# Antibody mutations at the surface of THEM4

The antibody Fv studied here covers a helix, the loop that follows it, and neighboring strands and loops of acyl-coenzyme A thioesterase THEM4 from Burkholderiales. All structures are computed, and each effect on binding is a judgment from a model's scoring of the interface, not a measurement.

Target: MQDRLQVHCFGCGTLNERGLHIKSRWDGGEFVCIWQPGPEHIGFPGYVYGGTIASVVDCHAIWASVSMHCRETAHDLNSGPPPFAVVTGSLRVNYLKPALVAQALELRARIVEHGERKSIVACSVRQGSVECATAEVITVRVKALG

Starting Fv: VH: QVQLQESGPGLVAPSQSLSITCTVSGFSLTDYVVNWVRQPPGKGLEWLGMINGEGTTYYNSALKSRLSISKDNSKSQVFLKMNSLHTDDTARYYCARLRRHALDYWGQGTTLTVSS VL: DIVLTQSPASLSASVGETVTITCRASGNLDGFLAWYQQKQGKSPQLLVYYADKLADGVPSRFSGSGSGTQYSLKINSLQPEDFGSYYCQHHDVKTLTFGGGTKLEIK

Computed backbone of the complex, before any changes:
């Protein structure tokens, strides 16, 4: 989904060589991202830095909200950026188990509340059967910033 | 309070053109998508097309060649034009506001009869 | 192009009964399905959006459910005012589609 816009976002931007380059898609009622950490994303040896997990969650949740707002306003992302932006209002991450750097992260997000401007997105972060983190992200639709 | 109201010619001859106006109040056409829907007598609902806040239009593919939707944001009006009318175009025509992927407010509709 | 198939096309039921109307889609709707009630000679009225959320003012005897390609509207304890036609609807960015309708007659 993020490939539809050419931007410099650290989380998903195709134009940011040093970014995380997350890719997300809808799978039924869940918004899914599979992302492989690299050696530059380590906290303790062998484990993913908690801030990296927060960054992936933040960008993934924002795009779930962008997708919902685009559908509601009948905006086709192939025609260019929407006339709105979505920003993070709050990001709450609960770290449950360490995440291994050698394995991909699977993020699954659901929009649990959707208002005209504010949305609440719940996200899980897993490696196989292990739930590494859960998150709640509050997103806010605003006028486009430029 | 949100309201939509359609106005149109009522009776039109075959091969002529239809023009219907939807006048809205209680919301801005720059903030919401407006849809056109018709219902032939005794039949179901048929979506015709929509216009979004930016003015982009999308149409029912089966009718696209005959349809044109436009709006005037300052007058709070949305316009439906349909060319080359057939007797099969006899129906009640509605405009409705899109919100939360659904049509939450509908006009009362205006009846078009296509007859010689 | 998504096609919505409603069943049954018509049904009769008594006041106090519970009925279920179904809407089957030709492709995944991701829960973006709405239900409408239309009484004879009136405009349609929204009952349900997002598959299972009741619109403002809709009695709690109405409920929506479903996911993927299968959706249902359930009406508990039918009342005389529930007579009419029911339509499902899907919206995706560029398109909006209605089901063929279900006529509910109360005995």
């Amino acid at each position: 989904m993020q490939d539809r816009l050419q931007v410099h976002c650290f989380g998903c931007g195709t134009l940011n060589e040093r970014g995380l380059h997350i890719k997300s898609r809808w799978d039924g009622g869940e918004f899914v991202c599979i992302w492989q950490p690299g050696p530059e994303h380590i906290g303790f040896p062998g484990y993913v830095y908690g801030g990296t997990i927060a960054s992936v969650v933040d960008c993934h949740a924002i795009w779930a909200s962008v997708s919902m707002h685009c559908r509601e306003t009948a905006h086709d992302l192939n025609s260019g950026p929407p006339p709105f932006a979505v920003v993070t209002g709050s990001l709450r991450v609960n770290y449950l188990k360490p995440a291994l750097v050698a394995q991909a992260l699977e993020l699954r997000a659901r929009i649990v509340e959707h208002g005209e401007r504010k949305s609440i997105v719940a996200c899980s972060v897993r490696q196989g059967s292990v739930e590494c983190a859960t998150a709640e992200v509050i997103t806010v639709r605003v006028k486009a910033l430029g | 309070q949100v309201q939509l109201q359609e106005s149109g010619p009522g009776l039109v001859a075959p091969s002529q053109s239809l023009s219907i106006t939807c006048t809205v109040s209680g919301f801005s056409l720059t903030d919401y998508v407006v849809n056109w829907v018709r219902q032939p007598p005794g039949k179901g609902l048929e979506w015709l097309g929509m216009i979004n806040g930016e003015g982009t239009t999308y149409y029912n593919s089966a009718l696209k060649s005959r349809l044109s939707i436009s709006k005037d944001n300052s007058k709070s009006q949305v316009f439906l034009k349909m060319n080359s009318l057939h007797t099969d175009d006899t129906a009640r025509y509605y405009c409705a506001r899109l919100r939360r992927h659904a049509l939450d407010y509908w006009g009362q509709g205006t009846t078009l009869t296509v007859s010689s | 192009d998504i096609v919505l198939t409603q069943s049954p096309a018509s049904l009769s039921a008594s006041v106090g009964e519970t009925v279920t109307i179904t809407c089957r889609a030709s492709g995944n709707l991701d829960g973006f399905l709405a239900w409408y009630q239309q009484k004879q000679g009136k405009s349609p009225q929204l009952l349900v959006y997002y598959a299972d959320k009741l619109a403002d003012g809709v009695p709690s005897r109405f409920s929506g459910s479903g996911s993927g390609t299968q959706y249902s509207l359930k009406i508990n304890s039918l009342q005389p005012e529930d007579f009419g036609s029911y339509y499902c609807q899907h919206h995706d960015v560029k398109t909006l589609t209605f089901g063929g309708g279900t006529k509910l007659e109360i005995k």

Numbering runs sequentially along each chain, rather than by an antibody scheme. Each mutant is built on the best design so far and compared with it.

## Heavy-chain Gly53Leu, light-chain Gly31Asn

Neither glycine keeps a steady contact with the target. What happens when they become leucine and asparagine?

Prediction: The mutant outperforms the start in silico, and both mutations carry forward. Heavy-chain Leu53 packs against target Thr73 and Pro83, while light-chain Asn31 finds no lasting partner and light-chain Asp30 loses its salt bridge to target Arg71. The added nonpolar packing may explain the gain, though neither mutation is tested alone.

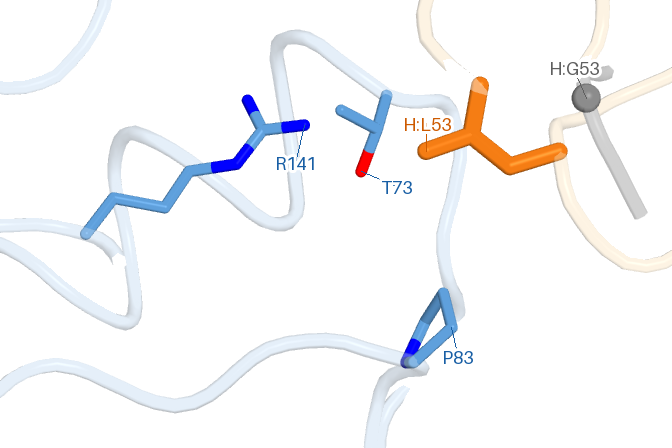
Heavy-chain Gly53Leu near target Thr73, Pro83 and Arg141, with the old side chain gray, the new one orange and target residues blue. Throughout, dashed lines are the polar contacts of just the one model drawn; the text follows the consensus of the predictions, so the two can differ.

## Heavy-chain Leu53Tyr, light-chain Phe32Leu and Asp92Thr

Heavy-chain Leu53 rests on target Thr73 and Pro83. Light-chain Phe32 lies against target Met68 and Arg71, and light-chain Asp92 pairs with that arginine. How do tyrosine, leucine and threonine compare?

Prediction: The mutant is far inferior by the score and has no reliable placement. Crowding by tyrosine or the removed charge could be responsible.

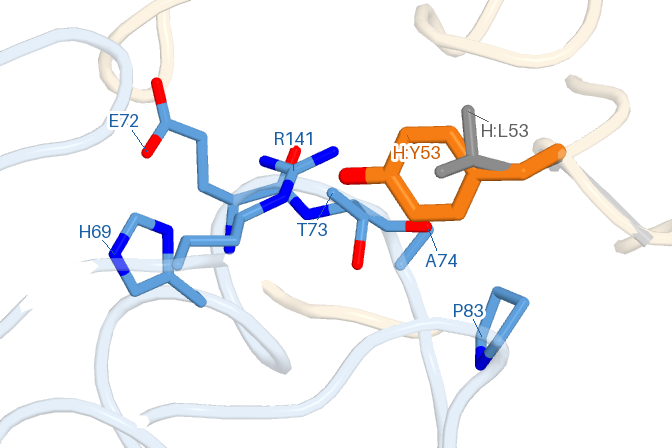
Heavy-chain Leu53Tyr, overlaid on the earlier pose, near target Thr73, Ala74 and Pro83.

## Heavy-chain Asp31Asn, light-chain Lys94Arg

Heavy-chain Asp31 grazes target Arg141, and light-chain Lys94 packs against target Asp76 in a salt bridge. What do the similar asparagine and arginine do?

Prediction: The pair is computed to be unfavorable. Asn31 still grazes Arg141, and Arg94 keeps the salt bridge without the packing, so lysine may fit this site better.

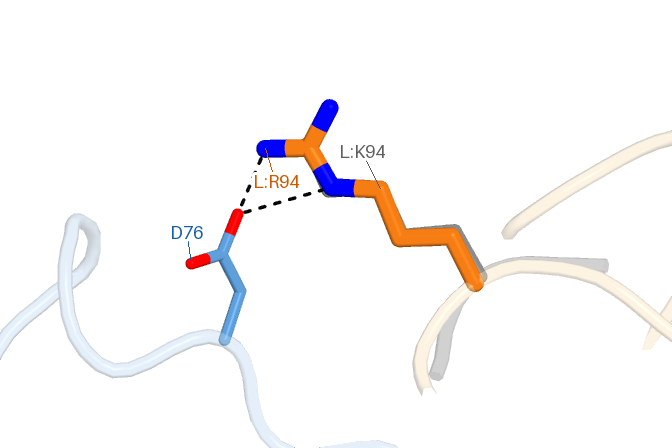
Light-chain Lys94Arg beside target Asp76.

## Heavy-chain Leu53Gly and Glu54Tyr

Leu53 covers target Thr73 and Pro83, while Glu54 hydrogen-bonds to target His75 and also meets Pro83. What follows from glycine and tyrosine here?

Prediction: The mutant underperforms badly in silico, with no dependable pose. Giving up the leucine's packing and the glutamate's bond together may leave this loop poorly anchored.

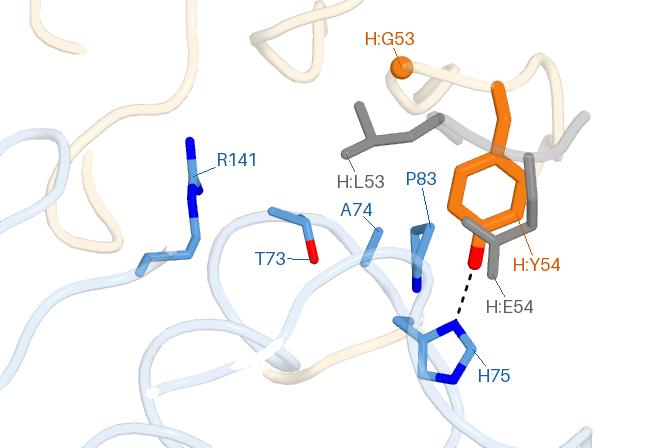
Heavy-chain Leu53Gly and Glu54Tyr near target Thr73, His75 and Pro83.

## Heavy-chain Asp31Leu and Leu53Ser

Asp31 only brushes target Arg141, whereas Leu53 sits on target Thr73 and Pro83. What if the first becomes leucine and the second serine?

Prediction: This is computed to be strongly unfavorable, and the pose is uncertain. Serine offers little nonpolar surface, and leucine may suit the charged surroundings of position 31 poorly.

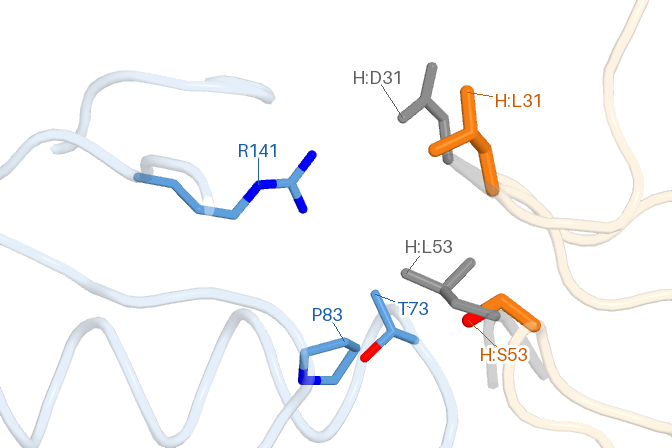
Heavy-chain Asp31Leu and Leu53Ser with target Thr73, Pro83 and Arg141.

## Light-chain Phe32Ile, His91Tyr and Lys94Arg

Phe32 contacts target Met68 and Arg71, His91 just reaches Arg71, and Lys94 pairs with target Asp76. How do isoleucine, tyrosine and arginine fare?

Prediction: The score is about level, so none is kept. Tyr91 hydrogen-bonds to the Arg71 backbone, Ile32 has no steady contact, and Arg94 again pairs without packing. Gains and losses may cancel.

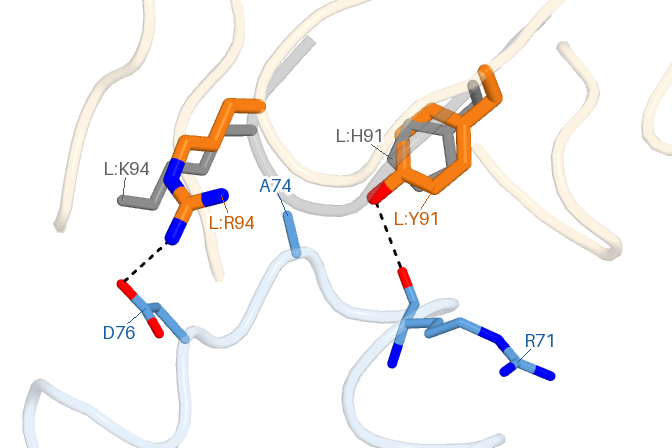
Light-chain His91Tyr and Lys94Arg with target Arg71, Ala74 and Asp76.

## Heavy-chain Glu54Tyr and His101Trp

Glu54 bonds to target His75 and touches Pro83, and His101 lies against target Arg71 and Glu72. What do two large aromatics change?

Prediction: The mutant performs much the same in silico and is set aside. Trp101 adds packing on target Met68 and His114 and a bond to the Met68 backbone. Tyr54 keeps Pro83 but lacks the His75 bond, and Leu53 leaves Pro83, perhaps offsetting those additions.

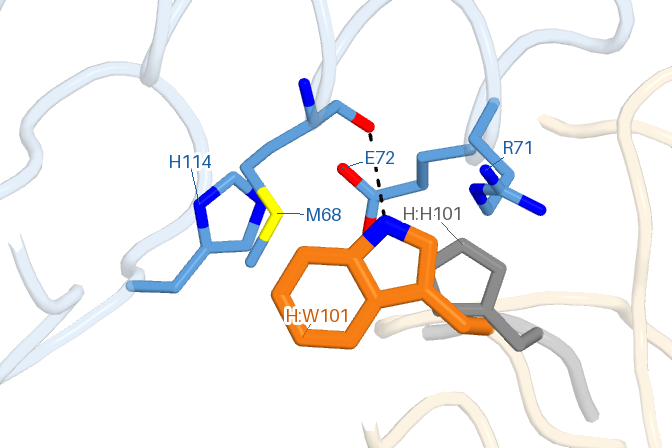
Heavy-chain His101Trp among target Met68, Arg71, Glu72 and His114.

## Heavy-chain His101Ser, light-chain Phe32Ile and His91Tyr

Heavy-chain His101, light-chain Phe32 and, faintly, light-chain His91 all touch target Arg71. What happens with serine, isoleucine and tyrosine around it?

Prediction: The mutant is superior by the score and becomes the best design so far. The Ser101 backbone bonds to target Glu72, Ile32 and Tyr91 pack against Arg71, and Tyr91 bonds to its backbone. This light-chain pair scored level when combined with Lys94Arg, so the smaller serine may let it settle, or keeping lysine may matter.

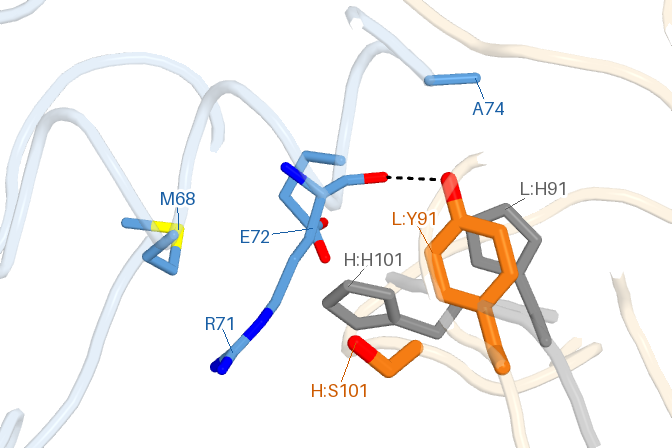
Heavy-chain His101Ser and light-chain His91Tyr near target Met68, Arg71 and Glu72.

## Heavy-chain Asp31Trp and Asn52His

Asp31 now forms a salt bridge with target Arg117 but sits near the like-charged target Glu116. Asn52 bonds to the backbone of target Ala74. How do tryptophan and histidine compare?

Prediction: They are computed to be highly unfavorable, leaving no trustworthy pose. Both rings may be too bulky to replace these short polar contacts.

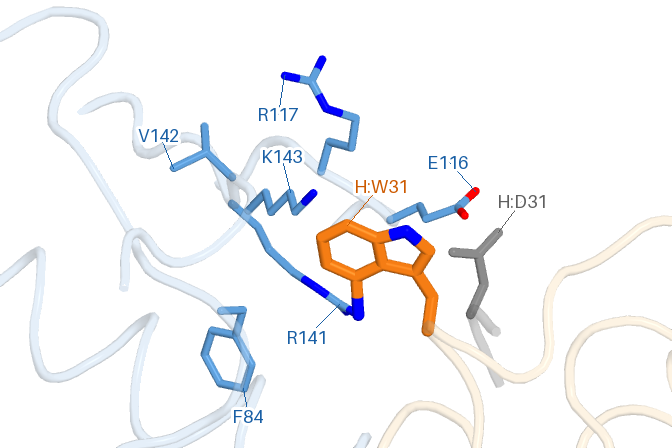
Heavy-chain Asp31Trp near target Glu116, Arg117 and Arg141.

## Heavy-chain Val33Tyr and Ser101His

Val33 packs against target Thr73 and Ala74, and the Ser101 backbone bonds to target Glu72. What results from tyrosine at 33 and a return to histidine at 101?

Prediction: The mutant is markedly inferior by the score and cannot be placed reliably. Earlier designs accommodate His101, which suggests crowding by Tyr33 without proving it.

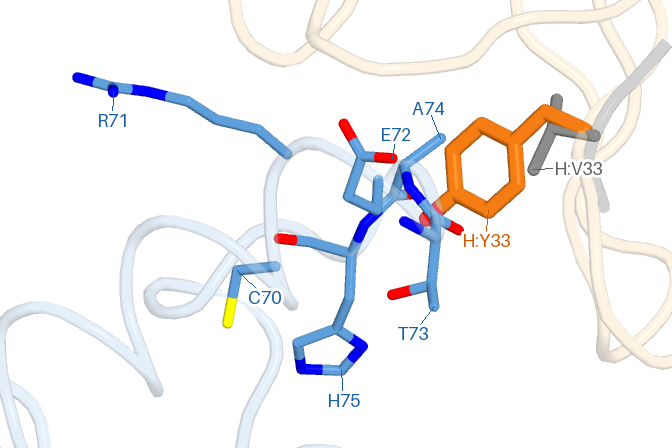
Heavy-chain Val33Tyr, overlaid on the earlier pose, beside target Thr73 and Ala74.

## Heavy-chain Arg100Thr, light-chain Asp30Thr

Heavy-chain Arg100 lies against target His114 and bonds through its backbone to target Glu72. Light-chain Asp30 touches target Trp26 and bonds to the Gly28 backbone. What if both become threonine?

Prediction: The pair is computed to be roughly neutral and is not kept. Thr100 preserves the backbone bond, while Thr30 only skims Trp26 and Gly28. The contacts do not explain why the losses cost so little.

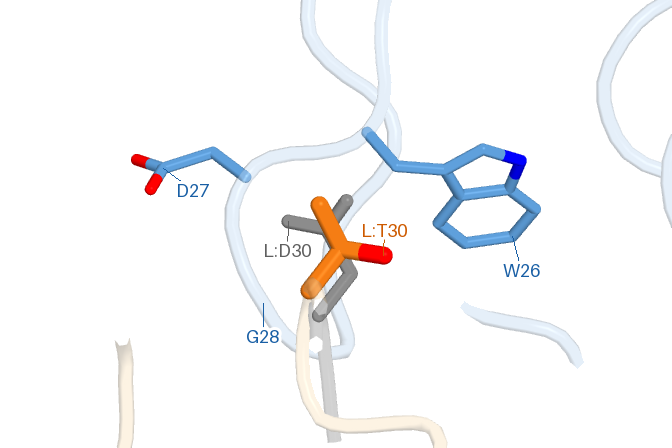
Light-chain Asp30Thr beside target Trp26, Asp27 and Gly28.

## Heavy-chain Tyr58Arg, light-chain Asp30Glu and Tyr50Val

Heavy-chain Tyr58 brushes target Ala74 and Asp76. Light-chain Asp30 bonds to target Gly28, and light-chain Tyr50 to target His114. How do arginine, glutamate and valine fare?

Prediction: The mutant underperforms in silico. Arg58 hardly reaches Asp76, Glu30 and Val50 make no steady contact, and heavy-chain Ser101 loses its bond to target Glu72. These combined losses probably account for the decline.

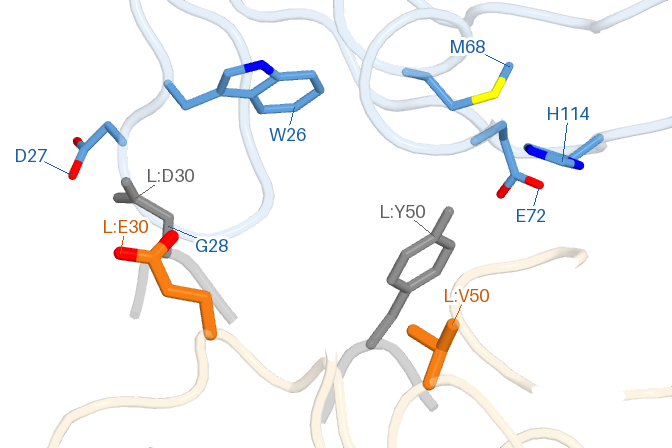
Light-chain Asp30Glu and Tyr50Val with target Trp26, Gly28 and His114.

## Heavy-chain Asp31Asn and Arg100His

Asp31 lies by target Glu116 and Arg117, and Arg100 contacts target Glu72 and His114. What do asparagine and histidine bring?

Prediction: The pair is computed to be favorable and carries forward. Asn31 gives up the Arg117 salt bridge but hydrogen-bonds to Glu116, plausibly relieving repulsion. His100 keeps the earlier contacts and adds a bond to His114. Asp31Asn also appears in an unfavorable mutant, so its value may depend on context.

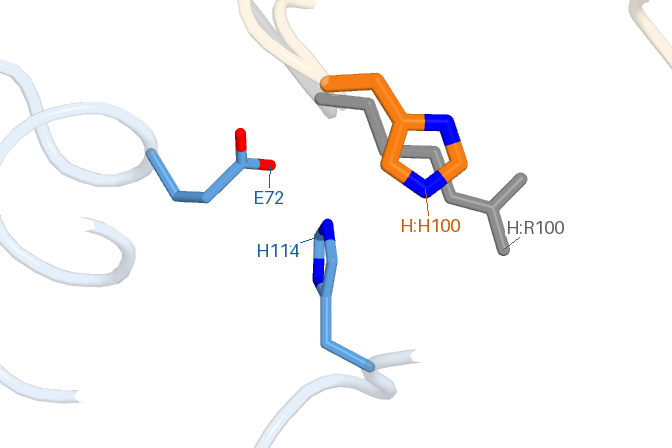
Heavy-chain Arg100His with target Glu72 and His114.

## Heavy-chain Val33Leu and Leu53Val, light-chain Lys94Arg

Heavy-chain Val33 and Leu53 both rest on target Thr73, and light-chain Lys94 pairs with target Asp76. What do three conservative swaps do?

Prediction: By the score the mutant is far inferior, with no credible pose. Shape may matter as much as nonpolar character around Thr73, although Arg94 could contribute.

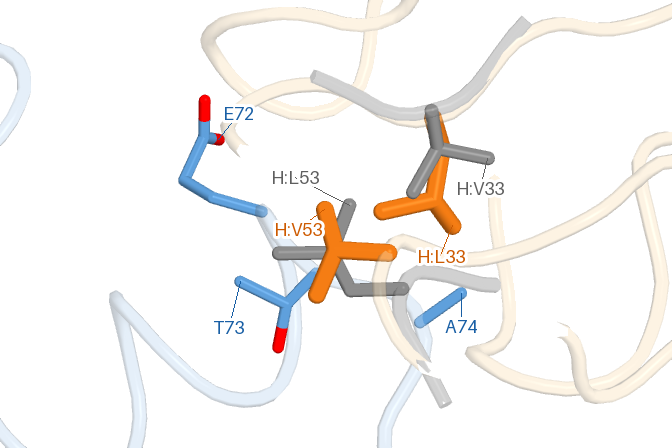
Heavy-chain Val33Leu and Leu53Val, overlaid on the earlier pose, near target Glu72, Thr73 and Ala74.

## Heavy-chain Glu54Tyr, Tyr58His and Leu98His

Glu54 bonds to target His75, Tyr58 grazes target Ala74 and Asp76, and Leu98 grazes target Arg71 and Glu72. How do a tyrosine and two histidines compare?

Prediction: The mutant roughly ties in silico and is not adopted. His98 bonds to the Arg71 backbone and packs against Glu72, while His58 stays marginal. Tyr54 keeps target Pro83 but loses the His75 bond, possibly balancing the gain.

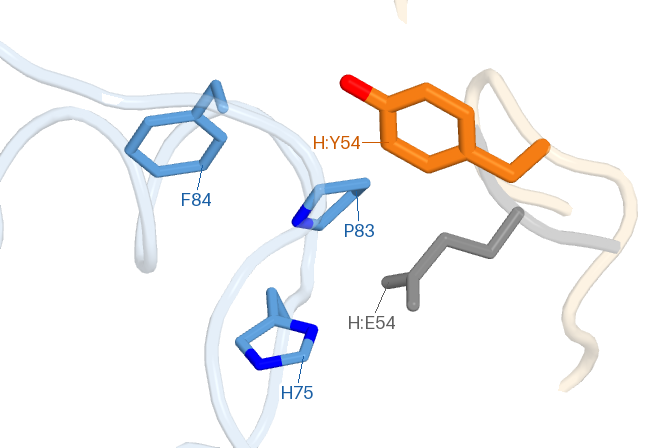
Heavy-chain Glu54Tyr near target His75, Pro83 and Phe84.

## Heavy-chain Glu54Ser, light-chain Asp30Arg

Heavy-chain Glu54 contacts target His75 and Pro83, and light-chain Asp30 bonds to target Gly28. What if these acids become serine and arginine?

Prediction: The change is computed to be very unfavorable, and no pose is well supported. Serine, unlike glutamate or tyrosine, may be too short to reach Pro83, and target Arg71 may repel Arg30.

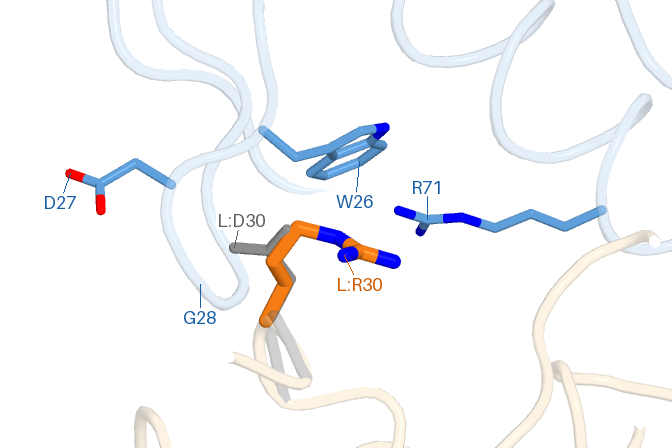
Light-chain Asp30Arg, overlaid on the earlier pose, near target Trp26, Gly28 and Arg71.

## Heavy-chain Tyr58Asp, light-chain Tyr91Thr

Heavy-chain Tyr58 lightly touches target Ala74 and Asp76, while light-chain Tyr91 packs and bonds at target Arg71. What do aspartate and threonine do?

Prediction: The mutant underperforms severely in silico and lacks a reliable pose. Threonine probably cannot reach Arg71, and Asp76 may repel the new aspartate.

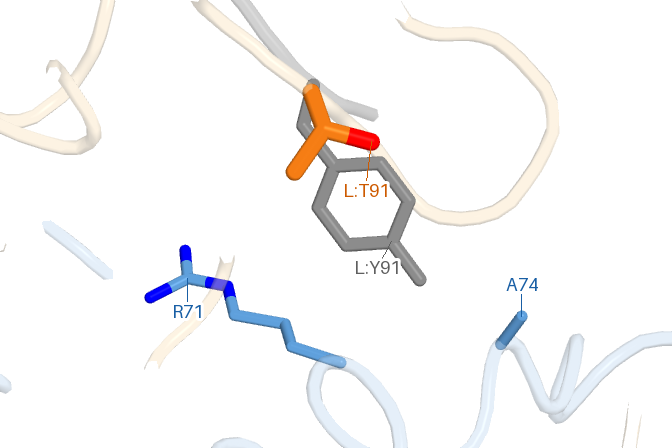
Light-chain Tyr91Thr with target Arg71 and Ala74.

## The final design and what THEM4 asks of a binder

The best design overall carries heavy-chain Asp31Asn, Gly53Leu, Arg100His and His101Ser with light-chain Gly31Asn, Phe32Ile and His91Tyr. It is far superior to the start by the score, and its interface is predicted with confidence.

Final Fv: VH: QVQLQESGPGLVAPSQSLSITCTVSGFSLTNYVVNWVRQPPGKGLEWLGMINLEGTTYYNSALKSRLSISKDNSKSQVFLKMNSLHTDDTARYYCARLRHSALDYWGQGTTLTVSS VL: DIVLTQSPASLSASVGETVTITCRASGNLDNILAWYQQKQGKSPQLLVYYADKLADGVPSRFSGSGSGTQYSLKINSLQPEDFGSYYCQHYDVKTLTFGGGTKLEIK

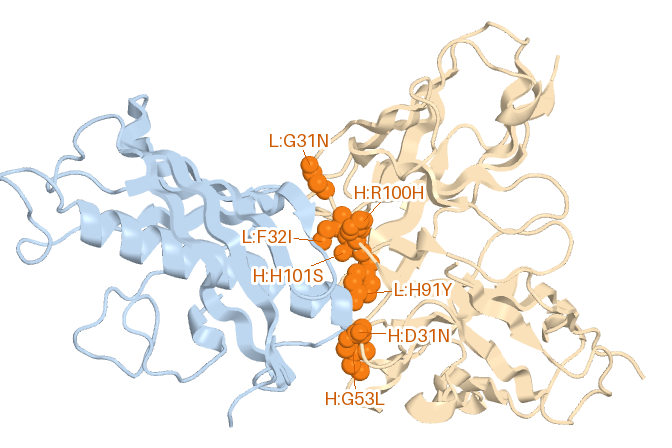
The final complex, with the target pale blue, the binder pale orange and side chains that differ from the start as orange spheres.

The predictions favor a close fit along the target from Arg71 to Asp76. Light-chain Ile32 and Tyr91 pack against Arg71, heavy-chain Val33 and Leu53 give Thr73 nonpolar partners of suitable shape, and light-chain Lys94 supplies a positive charge for Asp76. Heavy-chain Asn52 bonds to the backbone of target Ala74, and heavy-chain position 54 appears to need enough length to reach target Pro83.

Toward target Glu72, His114 and Glu116, the predictions favor modest polar residues, such as heavy-chain Asn31, His100 and Ser101. They disfavor mutants that enlarge heavy-chain 33 or 52, replace heavy-chain Leu53, shorten light-chain Tyr91 or put arginine at light-chain 30, and no mutant with light-chain Arg94 improves. Because every mutation is tested alongside others, these preferences remain inferences.